# Binding a Flavobacteriales 4'-phosphopantetheinyl transferase superfamily protein

A histidine on one of the target's strands is the hub of this site, forming hydrogen bonds with widely separated parts of the starting 64-residue minibinder. The target, a 4'-phosphopantetheinyl transferase superfamily protein from Flavobacteriales, also presents aromatic, aliphatic and charged side chains.

Target sequence: MAQVQVRFFLHNYSWEQDSEDAYLALMPDNQLSEIRQFKHFKGYFNALAGKLLLLLALRADGQSPQRLAEIEAGPHGKPFHPDLFHFNVTHTDGLVAIAWSHDLPVGLDSERVRQKDPYLFTKQFNPVEMEGFRTSEDPVRAFFKRWTQKEAIVKEIGDGLTLPLREITEAQPGQFQFREKSWNTTPIEVGSENHFVHLAVEGEAPDVHVEAVRF

Starting binder: RRRFDYEFRFKIRRFLQLAGPEGEETEDSEEVEYDGDYYYVDYSDLADFMDDYSYDDFFDFFND

This is the structural model for those sequences.
């Protein structure tokens, strides 16, 4: 059975021990450039936290932190390491998470539940899904659950954003079909009723190990 | 070379894909160029779509 590690940082935009300067000092120049451009504190915080999670994954894998500098971008911008593990980082308001695996590519997506009109997304959801939102006790939550499932699959594919989300269809609970292939989506419990987080892998459900972390 | 993280860039590209280059100019929209195409983008809609960013980040991304 494939193995996937997940770590998440549920936060309120503060660092323990006022550690921001120490954390920035860990960043190689090519990664720091992805952080320091943000002017809004939330984007800045979450970008730095994402890199800290990747450092944590490197350490958990027995790797030198200097290998963070070796992260490259694929043809469509998805970050990857040419020699280590598959990984994906996600963040939304108040949450950052990473998934990594030596066994298979991963996609990870997160959303904070907020006001949204699901019925405006007719090109992204098929009629069965739209009916599911309409009959749900909480259509907005049903929307964000399904949205994060589909986006996690798109991030696993890594083939850019031209993919027709409407054609990604659920065949069984948490099991999706697209272009004669299938994906498992696994909900990641992060201890917040205001967030949805989903892991996606192609094929069967992996064995997922999830831990909360703090910085 | 890379000024913003992948999550930011992914969500920007998703929003533009949903809007399409056929968008209508409104009094609240900004004309932006991305990858050779032009869009009319209301930054308040973009901020709603991408809940951990602000006008200044969007402005910097599209104009720098």
């Amino acid at each position: 059975m494939a193995q996937v590690q997940v770590r998440f940082f549920l936060h309120n935009y503060s660092w323990e021990q006022d550690s921001e300067d120490a954390y920035l000092a860990l960043m190689p120049d090519n990664q720091l450039s992805e952080i320091r451009q943000f002017k809004h504190f939330k984007g800045y915080f979450n970008a730095l936290a994402g890199k800290l999670l990747l450092l944590l994954a490197l350490r958990a894998d027995g790797q030198s932190p200097q290998r963070l500098a070796e992260i490259e971008a694929g043809p469509h911008g998805k970050p990857f390491h040419p020699d280590l593990f598959h990984f994906n980082v996600t963040h939304t308001d108040g949450l950052v998470a990473i998934a990594w695996s030596h066994d298979l590519p991963v996609g990870l997506d997160s959303e904070r539940v907020r006001q949204k009109d699901p019925y405006l997304f007719t090109k992204q959801f098929n009629p069965v899904e739209m009916e599911g939102f309409r009959t749900s006790e909480d259509p907005v939550r049903a929307f964000f659950k399904r949205w994060t499932q589909k986006e996690a699959i798109v991030k696993e594919i890594g083939d850019g954003l031209t993919l027709p989300l409407r054609e990604i269809t659920e065949a069984q609970p948490g099991q999706f079909q697209f272009r004669e292939k299938s994906w498992n989506t696994t909900p990641i419990e992060v201890g917040s009723e205001n967030h949805f987080v989903h892991l996606a892998v192609e094929g069967e459900a992996p064995d997922v190990h999830v831990e909360a972390v703090r910085f | 070379r890379r000024r913003f993280d992948y999550e930011f860039r992914f969500k920007i590209r998703r929003f533009l894909q949903l809007a399409g280059p056929e968008g209508e100019e409104t009094e609240d929209s900004e004309e932006v160029e991305y990858d050779g195409d032009y869009y009319y983008v209301d930054y308040s809609d973009l901020a709603d779509f991408m809940d951990d960013y602000s006008y200044d980040d969007f402005f910097d991304f599209f104009n720098d």

Every structure and binding effect here is computed by a structure prediction model, so each is a plausible estimate and none is a measurement. Each variant mutates the current lead, meaning the best binder so far.

## The N-terminal loop, first helix and acidic stretch

What does R1M/S54G do to the starting design?

Predicted affinity is lower. Binder position 1 has no steady target contact as either residue. Binder Ser54, in a loop, rests against target His40, whereas glycine only grazes target His40 and Lys42. Binder Arg2 also loses target Ser33 and Glu34, so either region could be responsible.

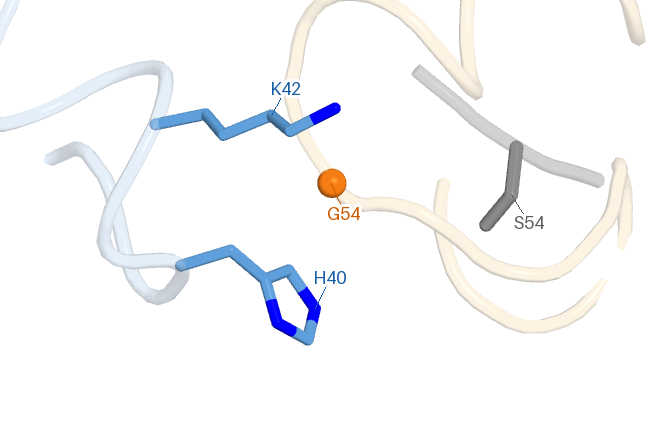
S54G near target His40 and Lys42, with the old binder overlaid on the new pose, the old residue gray, the new orange and the target blue. These views use one predicted model apiece and draw its polar contacts as dashes; the description keeps to bonds found in a majority of the models.

How does Y6L/E7Q fare in the first helix?

Predicted binding is sharply reduced, and the binder cannot be placed reliably. Binder Tyr6 normally lies against target Gly77, Lys78 and Pro79, while binder Glu7 hydrogen-bonds to target Thr90 and the His91 backbone and forms a salt bridge with target Lys155. Losing the flat ring, the negative charge or both probably weakens this anchor.

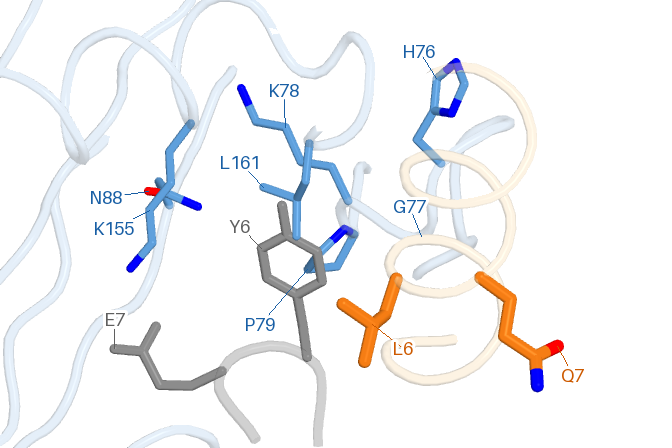
Y6L/E7Q overlaid on the earlier pose, near target Gly77, Lys78, Pro79 and Lys155.

What follows from Y6M/R14P?

The pair is expected to hurt badly, and the binding mode becomes uncertain. Methionine replaces the ring of binder Tyr6, and proline removes the arginine that meets target Trp147 and Leu165. Lacking a backbone amide hydrogen, proline may also distort the first helix.

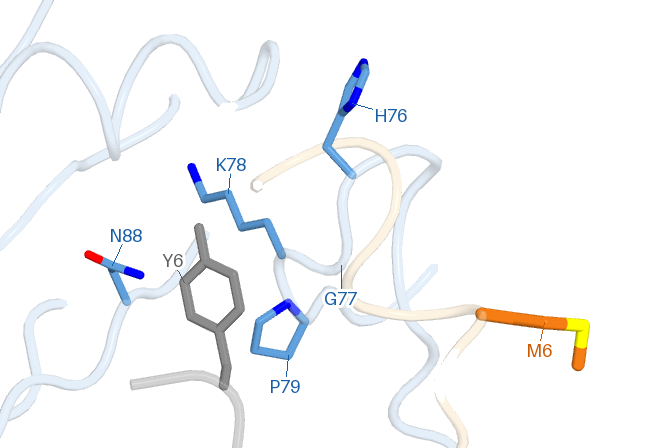
Y6M overlaid on the earlier pose, beside target Gly77, Lys78 and Pro79.

What is the effect of F4Y/L18S/S54G?

Predicted affinity is far lower, with no dependable placement. In the current lead, binder Phe4 meets target Gln37 and Phe38, binder Leu18 meets target Phe121 and Gln124, and binder Ser54 meets target His40. The added hydroxyl and the shortened side chains could each disturb packing, but their effects cannot be separated.

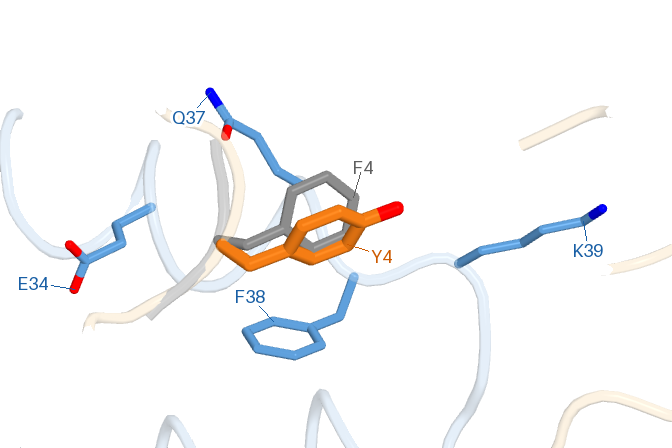
F4Y with target Glu34, Gln37, Phe38 and Lys39.

Does R3Y/D57E help or hurt?

It is expected to hurt greatly, leaving the pose unresolved. Binder Arg3 normally touches target Gln37. Binder Asp57, in the third helix, lies against target Phe38 and hydrogen-bonds to the backbone of target Lys39 and His40. Such bonds depend on reach, so glutamate may be too long, although the new tyrosine could also contribute.

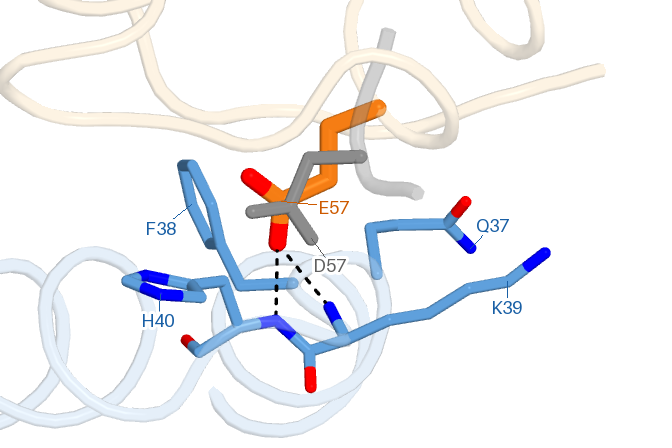
D57E with target Gln37, Phe38, Lys39 and His40.

How does the binder respond to Y6E/M50Q?

Predicted binding is again much reduced, and no trustworthy arrangement emerges. Binder Met50, in a loop, only skims target Arg114, making the lost Tyr6 ring the likelier cause. Leucine, methionine and glutamate at binder position 6 all accompany this outcome, though always with another mutation.

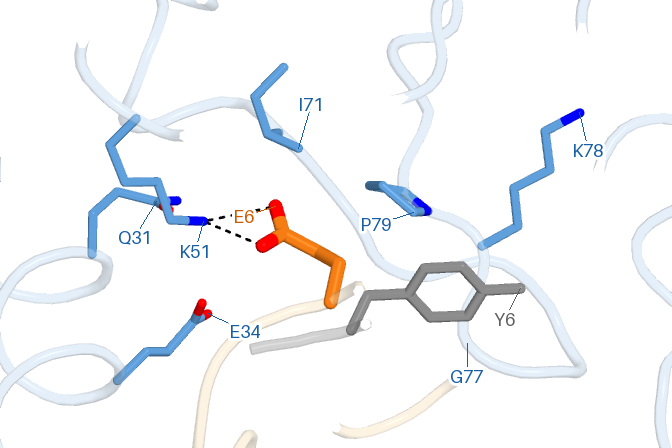
Y6E with target Glu34, Gly77, Lys78 and Pro79.

What happens with E7M/D48G?

Predicted affinity is much lower, and the binder's position is uncertain. Methionine cannot reproduce the polar bonds from binder Glu7 to target Thr90, His91 and Lys155. Binder Asp48 only brushes target Arg114 and Lys116, but glycine there might loosen the second helix.

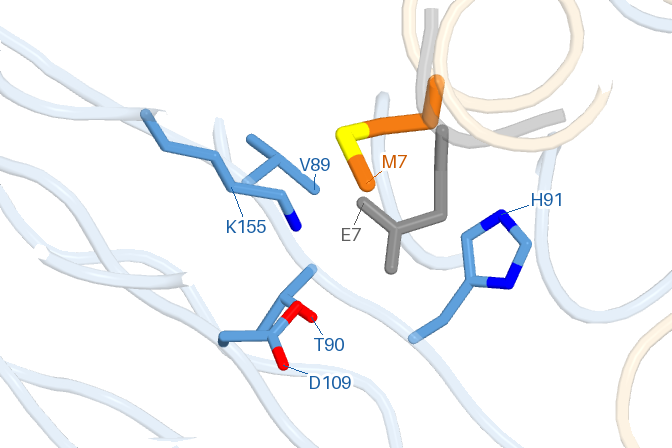
E7M overlaid on the earlier pose, near target Thr90, His91, Asp109 and Lys155.

## The binder's outer surface and the loop facing target His91

What does D42N/Y55E change?

Predicted binding is improved, and this variant becomes the current lead. Neither binder position, 42 in a loop or 55 in the third helix, contacts the target steadily before or after. Binder Asp57 even loses its hydrogen bond to the target His40 backbone, so the contacts do not explain the gain.

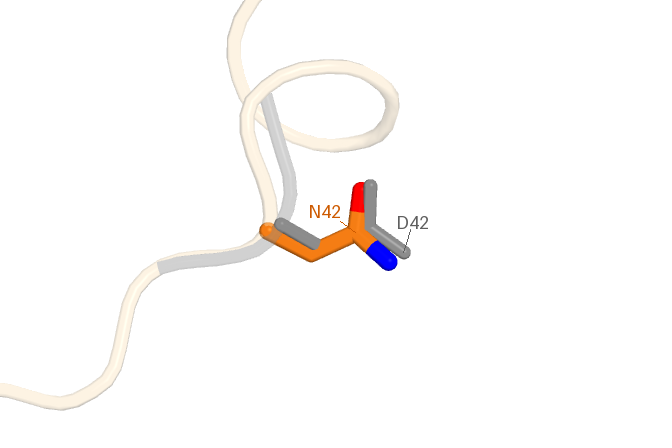
D42N, with no target residue close enough to draw.

How does adding R13E/D52E turn out?

Predicted affinity is higher, and both mutations are carried forward. Binder position 13 still touches target Leu161 but loses a hydrogen bond to the target His76 backbone. Binder Glu52 keeps aspartate's hydrogen bonds to target Asn46 and His91 and now also leans against that histidine, while giving up target Lys42 and Gly43 in this structure. Its extra methylene may improve the fit, but the charge reversal at 13 could matter too.

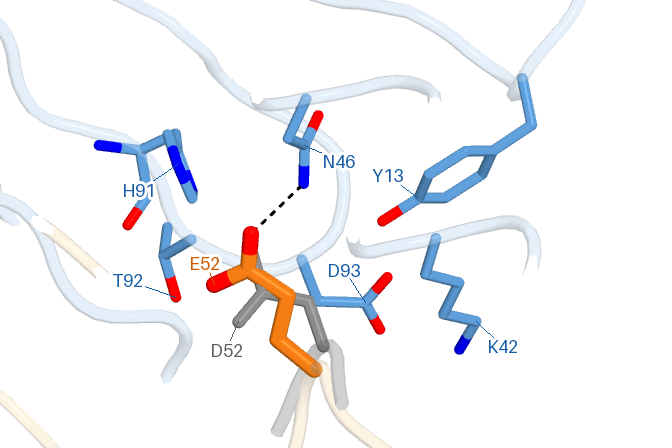
D52E among target Lys42, Asn46, His91 and Thr92.

Where does R3K/D51E/S54G leave the design?

Predicted binding is reduced. Binder Lys3 retains target Gln37. Binder Glu51 keeps the salt bridge to target Arg112 and gains a backbone hydrogen bond with target Lys42, but leaves target Arg114. Binder Gly54 hardly reaches target His40, and binder Arg2 releases target Ser33 and Glu34. These losses plausibly outweigh the gains.

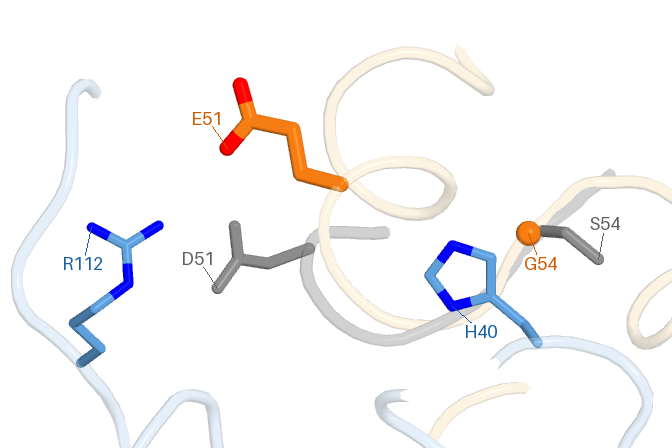
D51E and S54G near target His40 and Arg112, with the old binder overlaid on the new pose.

What about R1M/R2S/D51E?

Predicted affinity is far lower. Binder position 1 moves from target Asn30 to Gly77, and binder Ser2 loses arginine's hold on target Ser33 and Glu34. The backbone bond between binder Asp5 and target Glu34 also disappears. Since binder Glu51 forms salt bridges with target Arg112 and Arg114, the rearranged N-terminal loop is the likelier culprit.

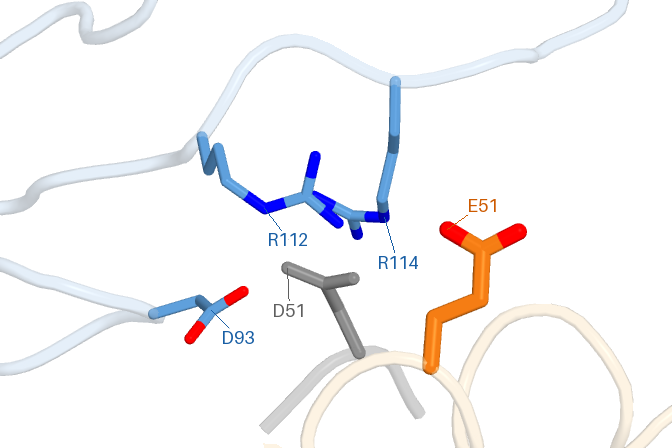
D51E with target Asp93, Arg112 and Arg114.

## The patch around target Trp147 and the flanking loops

What comes of R14M/L18S/G20S?

Predicted binding is improved, making this the current lead. Binder Met14 keeps arginine's contacts with target Trp147 and Leu165, loses target Leu161, and trades a salt bridge with target Glu151 for packing. A flexible, nonpolar side chain may suit this largely hydrophobic patch.

Binder Ser18 keeps target Gln124 but loses target Phe121, and binder position 20 still has no steady partner. Elsewhere, binder Lys11 gains a salt bridge to target Glu111. No mutation can take sole credit, but L18S, earlier part of a much poorer variant, is evidently tolerated in this setting.

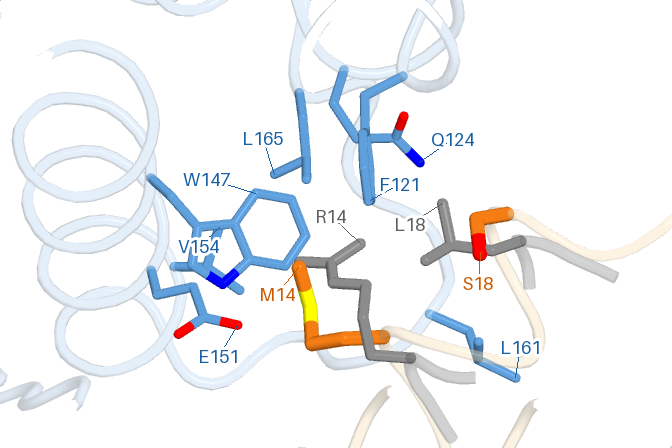
R14M and L18S with target Phe121, Gln124, Trp147, Glu151 and Leu165.

How does R3K/P21G compare with the current lead?

Its predicted affinity is lower. Binder Lys3 still meets target Gln37, but neighboring binder Arg2 loses target Ser33, Glu34 and Ala73. Binder Gly21 gives up proline's faint contact with target Lys123 and may make its loop more mobile.

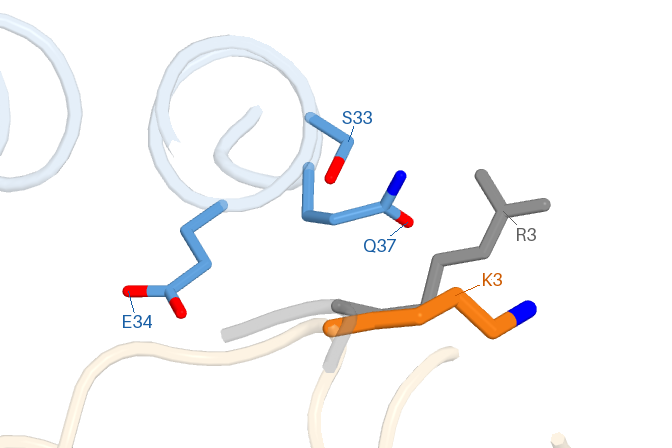
R3K with target Ser33, Glu34 and Gln37.

What results from D28N/D45L/S54G?

The combination is expected to hurt considerably. Binder position 28 has no steady contact either way, while binder Leu45, in the second helix, gains a hydrophobic contact with target Phe121. That apparently fails to compensate as binder Gly54 all but leaves target His40 and binder Arg2 detaches from target Ser33, Glu34 and Ala73.

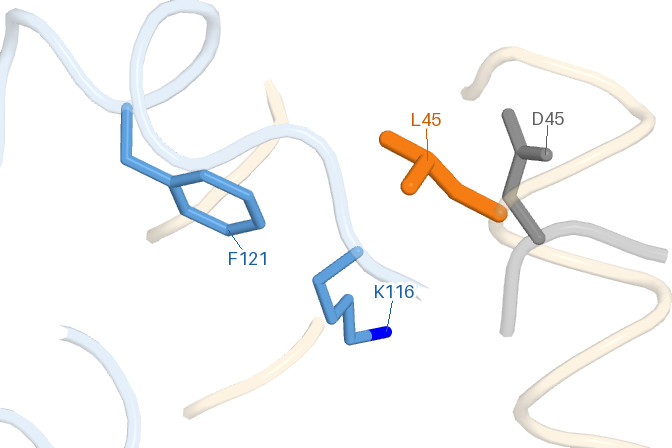
D45L near target Lys116 and Phe121, with the old binder overlaid on the new pose.

## The edge at target Gln37 and Phe38

Which way does R3K/F4Y/D51E move the prediction?

Predicted binding is strongly reduced. Binder Tyr4 preserves phenylalanine's contacts with target Gln37 and Phe38, but binder Lys3 scarcely reaches that glutamine. Binder Glu51 loses the salt bridges to target Arg112 and Arg114, and binder Arg2 again loses its partners. Disturbing both loops may explain the size of the drop.

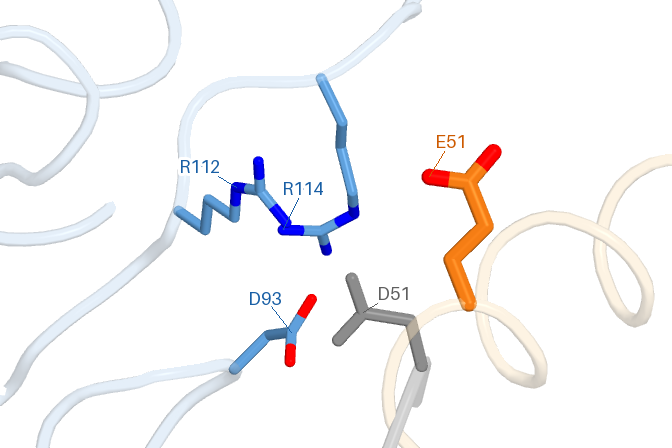
D51E beside target Asp93, Arg112 and Arg114.

How do the mutations in F4Y/D45L behave together?

Predicted affinity is lower. The ring at binder position 4 still meets target Gln37 and Phe38, and this time binder Leu45 finds no steady partner. The cost may be indirect: binder Asp48 and Phe49 lose backbone hydrogen bonds with target Lys116 and Arg114, respectively, and binder Arg2 leaves target Ala73.

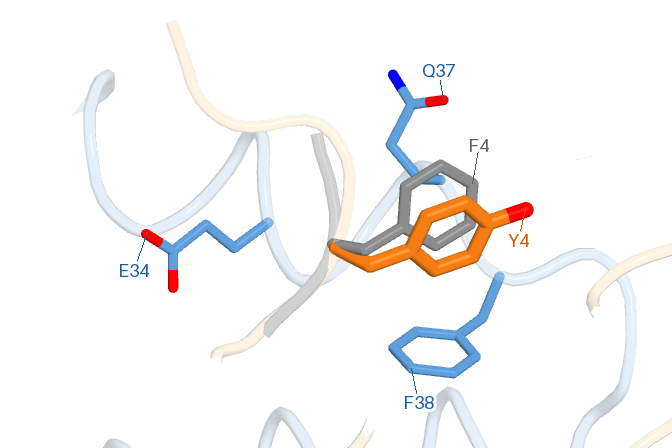
F4Y beside target Glu34, Gln37 and Phe38.

What does R3K/F4Y/S54G bring?

It is expected to hurt. Binder Tyr4 adds a backbone hydrogen bond with target Gln37, and binder Lys11 gains a salt bridge to target Asp109. However, binder Lys3 and Gly54 only skim target Gln37 and His40, and binder Arg2 and Asp5 both lose target Glu34. The new polar bonds seem a poor exchange for those contacts.

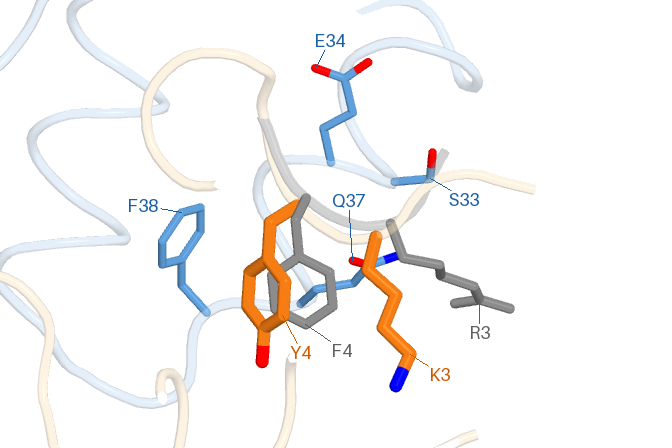
R3K and F4Y with target Ser33, Glu34, Gln37 and Phe38.

How does R3K/A19Q perform?

Predicted affinity is far lower. Binder position 19, in a loop, has no steady contact as either residue. Binder Lys3 nearly loses target Gln37, and binder Arg2 loses target Ser33, Glu34 and Ala73. Similar changes accompany the milder drop with R3K/P21G, so the contacts do not explain the severity.

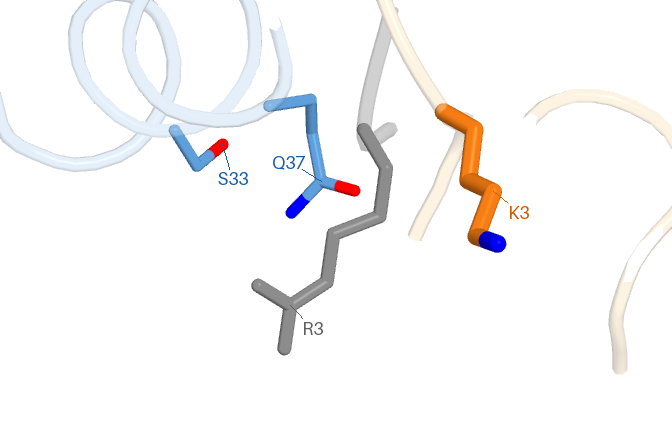
R3K beside target Ser33 and Gln37.

## What this target wants from a binder

The best design carries R13E/R14M/L18S/G20S/D42N/D52E/Y55E. Its predicted binding is greatly improved over the start, and its interface is modelled with confidence.

Final binder: RRRFDYEFRFKIEMFLQSASPEGEETEDSEEVEYDGDYYYVNYSDLADFMDEYSEDDFFDFFND

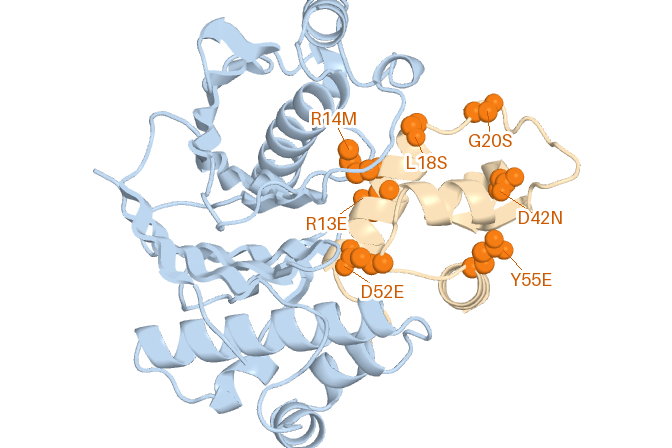
The final complex, with the target pale blue, the binder pale orange and side chains that differ from the start as orange spheres.

Because no mutation is tested alone, these preferences are inferences. In the binder's first helix, the predictions favor aromatic Tyr6 against target Gly77 through Pro79, and acidic Glu7 beside target Thr90, His91 and Lys155. Binder Phe10, never varied, lies against target Val154, and nonpolar binder Met14 appears to suit target Trp147 and Leu165.

In the binder's acidic stretch, length seems to matter alongside charge. The predictions favor short Asp51 facing target Arg112 and Arg114, longer Glu52 reaching target Asn46 and His91, Ser54 against target His40, and Asp57 bonding to the backbone of target Lys39 and His40.

They also favor keeping binder Arg2, Arg3, Phe4 and Asp5 seated along target Ser33 through Phe38, since every poorer variant with a reliable pose loses some Arg2 contact. On this evidence, avoid replacing those residues or binder Tyr6 and Glu7, lengthening binder Asp51 or Asp57, or giving the binder proline at 14, leucine at 45 or glycine at 54.